Redesigning a minibinder around an arginine loop on a glycoside hydrolase family protein

An arginine in a loop is the most distinctive residue of this binding site: in the starting design, four consecutive binder residues form hydrogen bonds to it through their backbones. The target is a glycoside hydrolase family protein from an unclassified Moorena, and the binder is a minibinder of 78 residues. Glycoside hydrolases cleave the bonds that link sugars. The structures and binding outcomes described here all came from computational prediction; none was measured.

Target sequence: MRGGDPYIRALMRTITASEANDRQPYTIIYGGQHVSDLRRHPEICVPIVAGPNVGKCSTAAGRYQFLDFTWKEKAQRYHPRPSGFLFWKQYSFEPHFQDAVVHDWLKDSRAWGMDIPKELRQGNLDKVLRRLSGTWTSLGYGIETNSMSKHLPKVYQRMLEEELKQ

Starting design: MTIVALLSRFALKKFPDVDEARRAAEEIEEGGEDNPWFHLALSTLARYAGNDDPDAFLRELESLSDDEIAERYAAYVD

The arginine is target Arg23. Binder Leu12, Lys13, Lys14 and Phe15 reached it through their backbones, and the Lys14 side chain formed a salt bridge with target Asp22. Beside this loop, target helices presented a mixed surface: acidic at Glu162 and Glu163, basic at Arg13, Lys150, Lys154 and Arg158, and less polar at Ala17, Met148 and Val155. Binder helix 3 covered much of the less polar part with Pro36, Trp37, His39 and Leu40. In each trial, mutations were made to the best design so far, called the reference.

Trial 1. The mutations were Glu20Arg and Asp55Glu, and together they are predicted to be deleterious, so the starting design remained the reference. Glu20, in binder helix 2, had made only slight contact with target Arg13 and Met159. Arg20 formed a salt bridge with target Glu162 but lay near the like-charged Arg13. In helix 4, Glu55 kept the hydrogen bond of Asp55 to target Ser147, adding one to that residue's backbone and contact with Thr145. Meanwhile, binder Arg23 lost its own salt bridge with Glu162, so the new bridge may simply have replaced an old one.

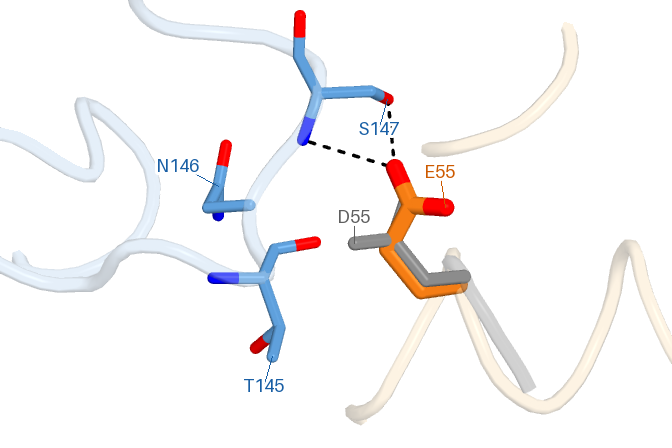
Asp55Glu in binder helix 4, with the old side chain in gray, the new one in orange and target residues Thr145, Asn146 and Ser147 in blue. Here and below, any dashes link polar atoms that lie close in one sampled model; only those that persist from model to model count as bonds in the text.

Trial 2. Glu20Arg was combined with Asp52Tyr. Predicted binding is greatly improved, and the pair became the new reference. Arg20 now formed salt bridges with both target Glu162 and Glu163 while lying against Arg13. In the loop before helix 4, Asp52 had hydrogen-bonded to target Tyr30 and Asn53; Tyr52 gave that up for a slight contact with Ala50. The binder also shifted on the target, bringing Val18 against target Arg23. Opposite charge probably favors Arg20 beside the two acids, but the same mutation was present in Trial 1, so the gain cannot be assigned to it alone.

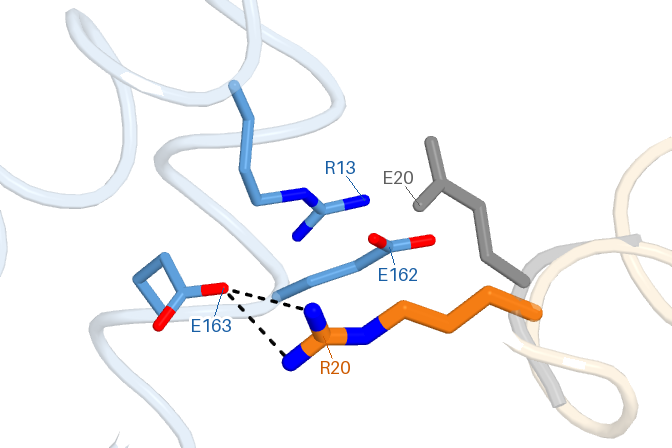
Glu20Arg with target residues Arg13, Glu162 and Glu163, the old binder laid onto the new pose.

Trial 3. Lys13Thr and Asp55Glu were introduced together, and the variant ranks far lower in the prediction; the reference was retained. Position 13, in helix 1, kept its backbone hydrogen bond to target Arg23. In the reference, Asp55 formed a salt bridge with target Lys150, and Glu55 preserved it. The one recorded loss was the contact between binder Val18 and target Arg23, which seems too small to explain so large a drop.

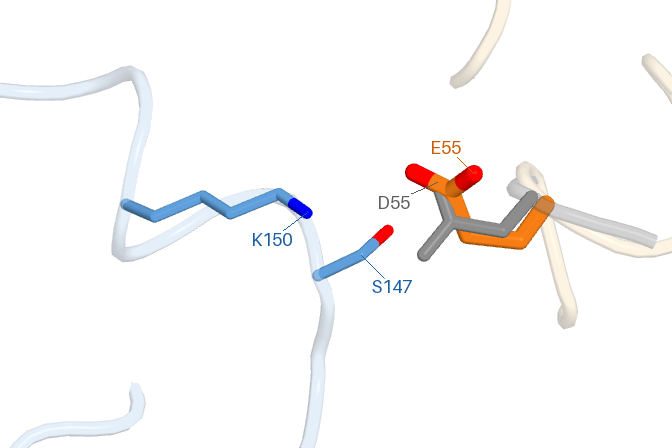
Asp55Glu with target residues Ser147 and Lys150.

Trial 4. The mutations Glu27Lys and Pro36Asp are predicted to be strongly deleterious in combination, and neither was carried forward. Glu27, in helix 2, had formed a salt bridge with target Arg158, while Pro36, in helix 3, had rested against Lys154 and Val155. The model could not place the variant reliably, so its new contacts cannot be read. One likely contributor is charge: lysine at position 27 would face Arg158 with a like charge instead of an opposite one.

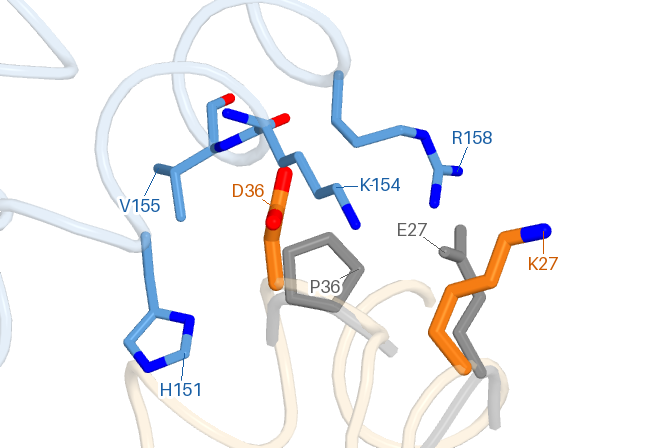
Pro36Asp and Glu27Lys with target residues His151, Lys154, Val155 and Arg158, the variant laid onto the earlier design's pose.

Trial 5. Phe15Tyr was paired with His39Lys, and the variant comes out far behind in the prediction, leaving the reference unchanged. Phe15, in the loop after helix 1, had lain against target Asn21 while its backbone hydrogen-bonded to Arg23. His39, in helix 3, had contacted target His151. No dependable placement was obtained for the variant. Lysine may be a poor fit at position 39 because it adds positive charge to a region that already holds Lys150 and Lys154, but the trial does not separate the two mutations.

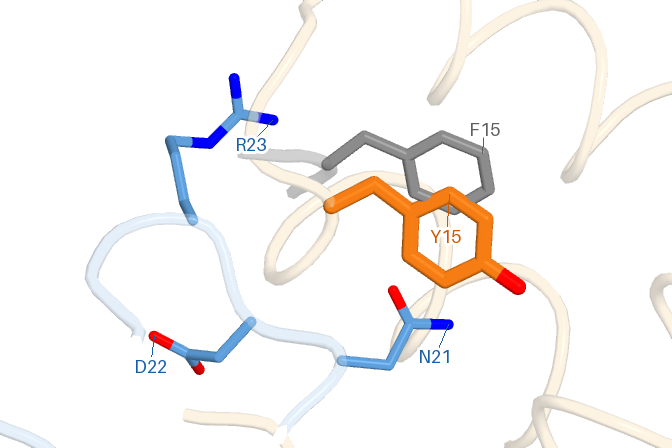
Phe15Tyr with target residues Asn21, Asp22 and Arg23.

Trial 6. With Ala11Val and Pro36Gln, predicted binding is greatly reduced, and the reference stood. Ala11, in helix 1, had made only a slight contact with target Arg23. Pro36 had covered part of Lys154 and Val155. Here too the predicted placement was too uncertain to show what the new side chains did. Replacing nonpolar proline with polar glutamine may have weakened the contact with Val155, although Ala11Val could also have contributed.

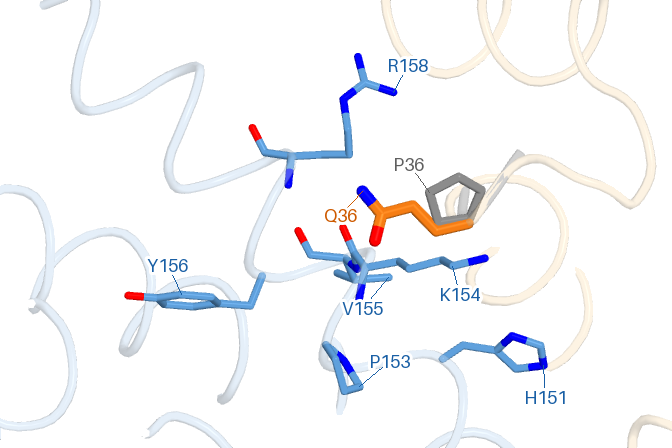
Pro36Gln with target residues His151, Pro153, Lys154, Val155, Tyr156 and Arg158, the variant laid onto the earlier design's pose.

Trial 7. Leu12Asn and Tyr48Lys were made together. The pair is predicted to be beneficial, a plain gain, and became the new reference. Asn12, in helix 1, kept the backbone hydrogen bond to target Arg23 that Leu12 had made. In helix 3, Tyr48 had hydrogen-bonded to target Asp22; Lys48 formed a salt bridge with it instead. That pairing of opposite charges is a plausible source of the gain, though the effect of Asn12 was not isolated.

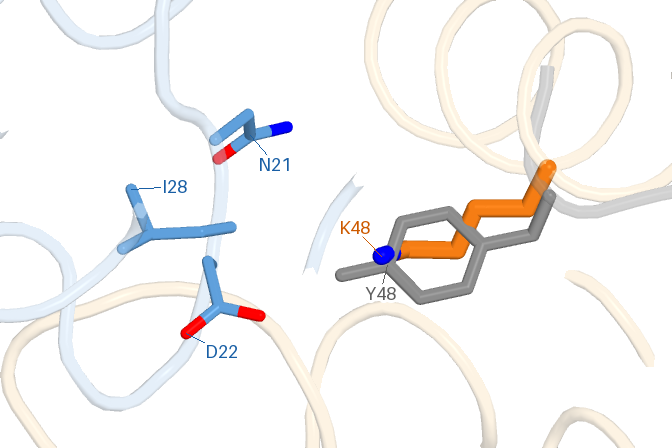
Tyr48Lys with target residues Asn21, Asp22 and Ile28.

Trial 8. The next mutations, Lys13Leu and Pro36Leu, are expected to reduce affinity, and the reference was kept. Leu13 retained the backbone hydrogen bond to target Arg23. Leu36 still covered Lys154 and Val155 and reached Arg158 as well. Elsewhere, Arg20 lost its salt bridge with target Glu163 but not the one with Glu162. This lost charge pair may account for part of the decline; the contacts at the mutated positions do not explain it.

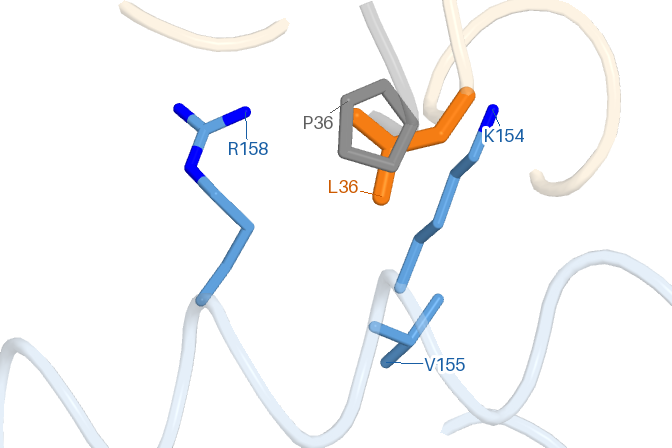
Pro36Leu with target residues Lys154, Val155 and Arg158.

Trial 9. Lys14Arg accompanied Arg20Glu, a return to the starting residue at position 20. Predicted binding is far weaker, and the reference was not replaced. Arg14 kept the backbone-to-backbone hydrogen bond with target Arg23. Glu20 formed a salt bridge with target Arg13, but the two bridges from Arg20 to Glu162 and Glu163 disappeared. Binder Arg23 recovered a bridge to Glu162, evidently without compensating. A negative side chain so near two target acids is probably unfavorable.

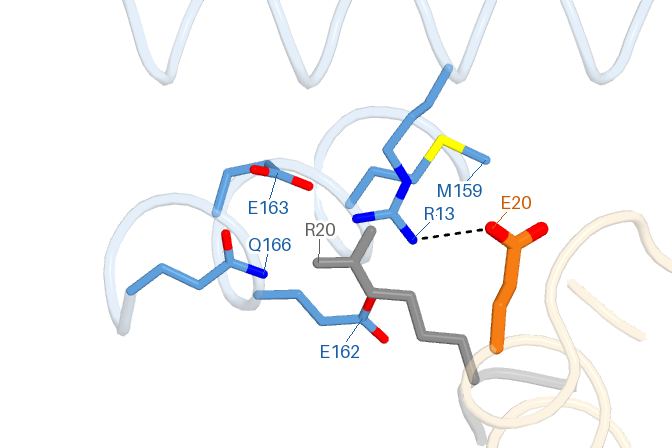
Arg20Glu with target residues Arg13, Met159, Glu162, Glu163 and Gln166.

Trial 10. Leu40Gly and Arg47Ile, both in helix 3, are predicted to be highly deleterious as a pair, and the reference remained in place. Leu40 had filled a patch formed by target Ala17, Asn21 and Met148, and the Arg47 side chain had hydrogen-bonded to the backbone of Ser18. The variant was predicted in a different pose, with Gly40 only grazing Cys45, Pro47 and Cys57 and Ile47 against Glu43. Glycine has no side chain to fill the patch, which may have helped to release the original pose.

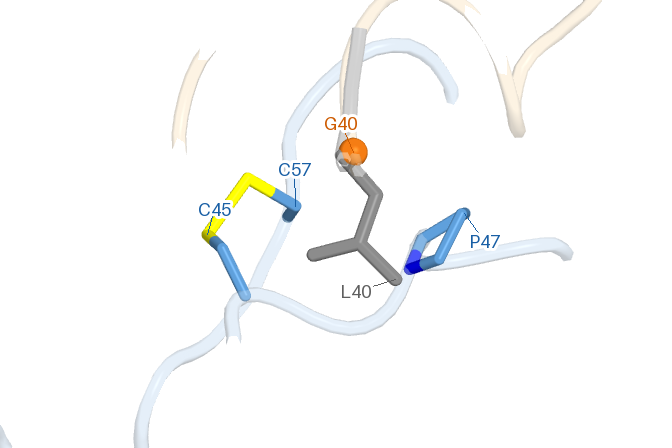
Leu40Gly with target residues Cys45, Pro47 and Cys57, the old binder laid onto the new pose.

Trial 11. Lys48Arg and Pro54Ala are predicted to be neutral together, and the reference was left as it was. Arg48 kept the salt bridge with target Asp22 and added a hydrogen bond to the backbone of Asn21. At the start of helix 4, Pro54 had touched target Ser147; Ala54 hydrogen-bonded to that residue through its backbone. Because arginine and lysine carry the same charge, the match to Asp22 was probably preserved.

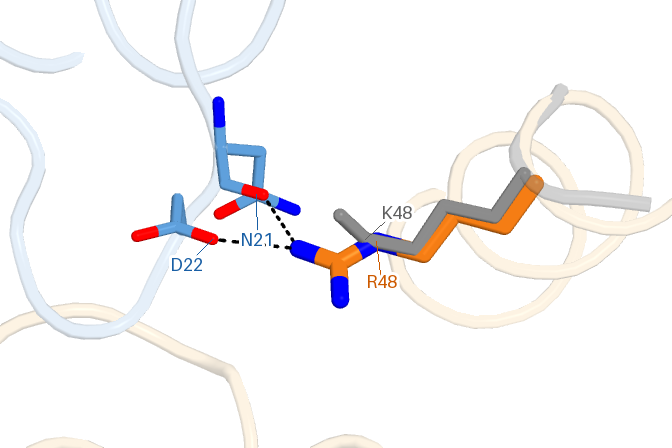
Lys48Arg with target residues Asn21 and Asp22.

Trial 12. The mutations Lys13Asp and Ser43Ile come out far behind in the prediction, so neither was adopted. Asp13 kept the backbone hydrogen bond to target Arg23, and Ile43, in helix 3, still touched Met148 as Ser43 had. The binder nevertheless shifted on the target. Isoleucine is larger than serine and may have been hard to accommodate there, but the contacts do not settle which mutation mattered.

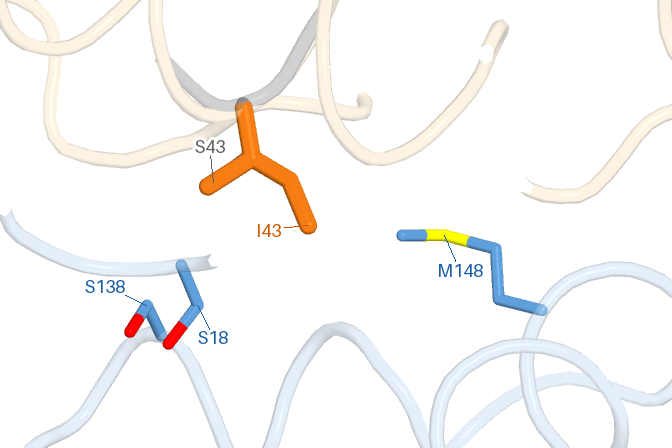
Ser43Ile with target residues Ser18, Ser138 and Met148, the old binder laid onto the new pose.

Trial 13. Phe15Asn and Glu27Tyr were tested as a pair, and predicted binding is severely reduced; the reference was unchanged. Phe15 had lain against target Asn21, and Glu27 had formed a salt bridge with Arg158 despite the nearby acid Glu162. The variant had no reliable predicted placement. Tyrosine carries no negative charge to pair with Arg158, and asparagine lacks the aromatic ring of phenylalanine; either loss could have contributed.

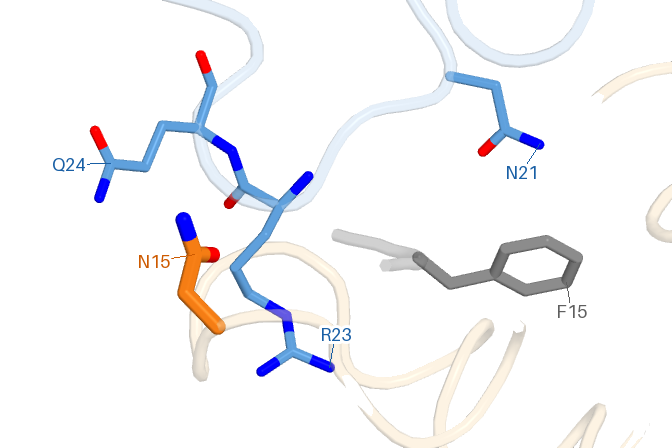
Phe15Asn with target residues Asn21, Arg23 and Gln24, the variant laid onto the earlier design's pose.

Trial 14. Val18Ala and Arg20Glu, both in helix 2, rank far lower in the prediction than the reference, which was retained. Ala18 made only a slight contact with target Arg23, where Val18 had rested firmly. Glu20 paired with target Arg13 but now lay close to the like-charged Glu162 and Glu163. That repulsion is a likely part of the loss, with the smaller side chain at position 18 a possible second part. The salt bridge from binder Asp55 to Lys150 was also lost.

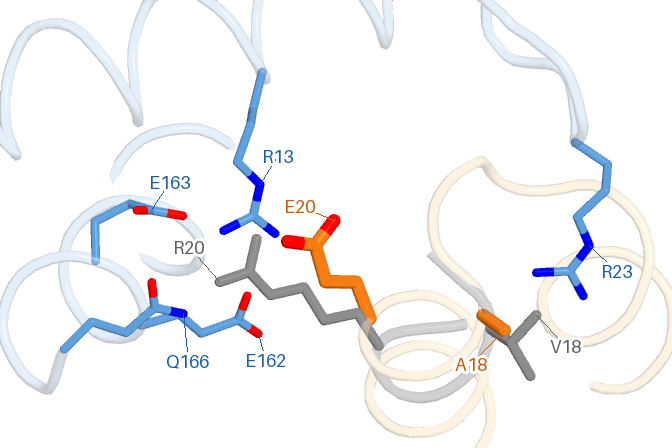
Arg20Glu and Val18Ala with target residues Arg13, Arg23, Glu162, Glu163 and Gln166.

Trial 15. Lys14Ile and Lys48Gln are expected to reduce affinity greatly, and the reference was kept. Ile14 preserved the backbone-to-backbone hydrogen bond with target Arg23. Gln48, however, had no lasting contact with the target, whereas Lys48 had formed a salt bridge with Asp22. Glutamine is uncharged, so the loss of this pairing probably contributed, although Lys14Ile may also have had an effect.

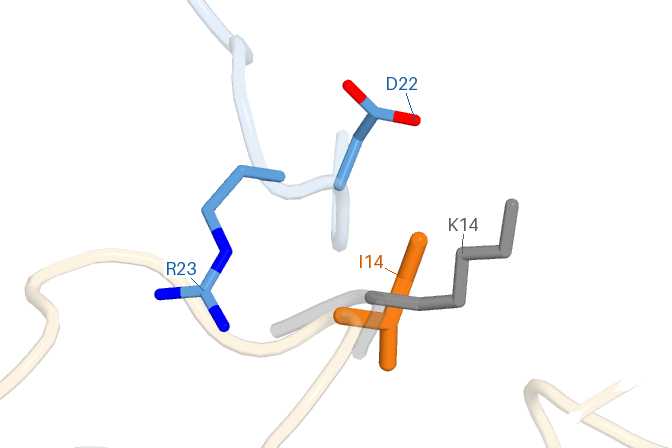
Lys14Ile with target residues Asp22 and Arg23.

The best design overall was therefore the one from Trial 7, which carries Leu12Asn, Glu20Arg, Tyr48Lys and Asp52Tyr. It is predicted to bind far better than the starting design.

Final design: MTIVALLSRFANKKFPDVDRARRAAEEIEEGGEDNPWFHLALSTLARKAGNYDPDAFLRELESLSDDEIAERYAAYVD

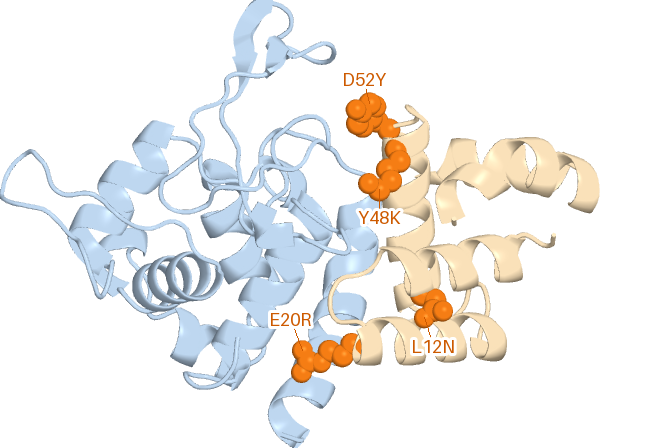
The whole final complex, with the target in pale blue, the binder in pale orange and the side chains that differ from the start shown as orange spheres.

What this target wants from a binder, according to the predictions, is a backbone anchor on one side and well-matched charges around it. Binder residues 12 to 15 hold target Arg23 through their backbones. That anchor is not sufficient: substitutions at positions 13 and 14 kept it in variants that still ranked lower, always with a second mutation present. Lysine is the safer choice at both positions, for reasons the contacts do not show.

Charge gives the clearest guidance. Position 20 favors arginine, facing target Glu162 and Glu163; returning to glutamate was strongly unfavorable in two different pairings. Position 48 favors a positive side chain opposite Asp22, with lysine and arginine apparently interchangeable. Position 27 appears to need glutamate opposite Arg158, since lysine and tyrosine both accompanied large losses. Aspartate is the better-supported choice at position 55, near Lys150, although glutamate was tested only alongside other mutations.

The remaining contacts depend more on shape and polarity. The predictions favor phenylalanine at 15, valine at 18, proline at 36 and leucine at 40, while histidine at 39 and serine at 43 are best left alone. Most of these positions were changed only in pairs, so their individual contributions remain uncertain. The main things to avoid are negative charge beside Glu162 and Glu163, loss of the positive charge facing Asp22, and removal of the side chain that fills the patch around Ala17 and Met148.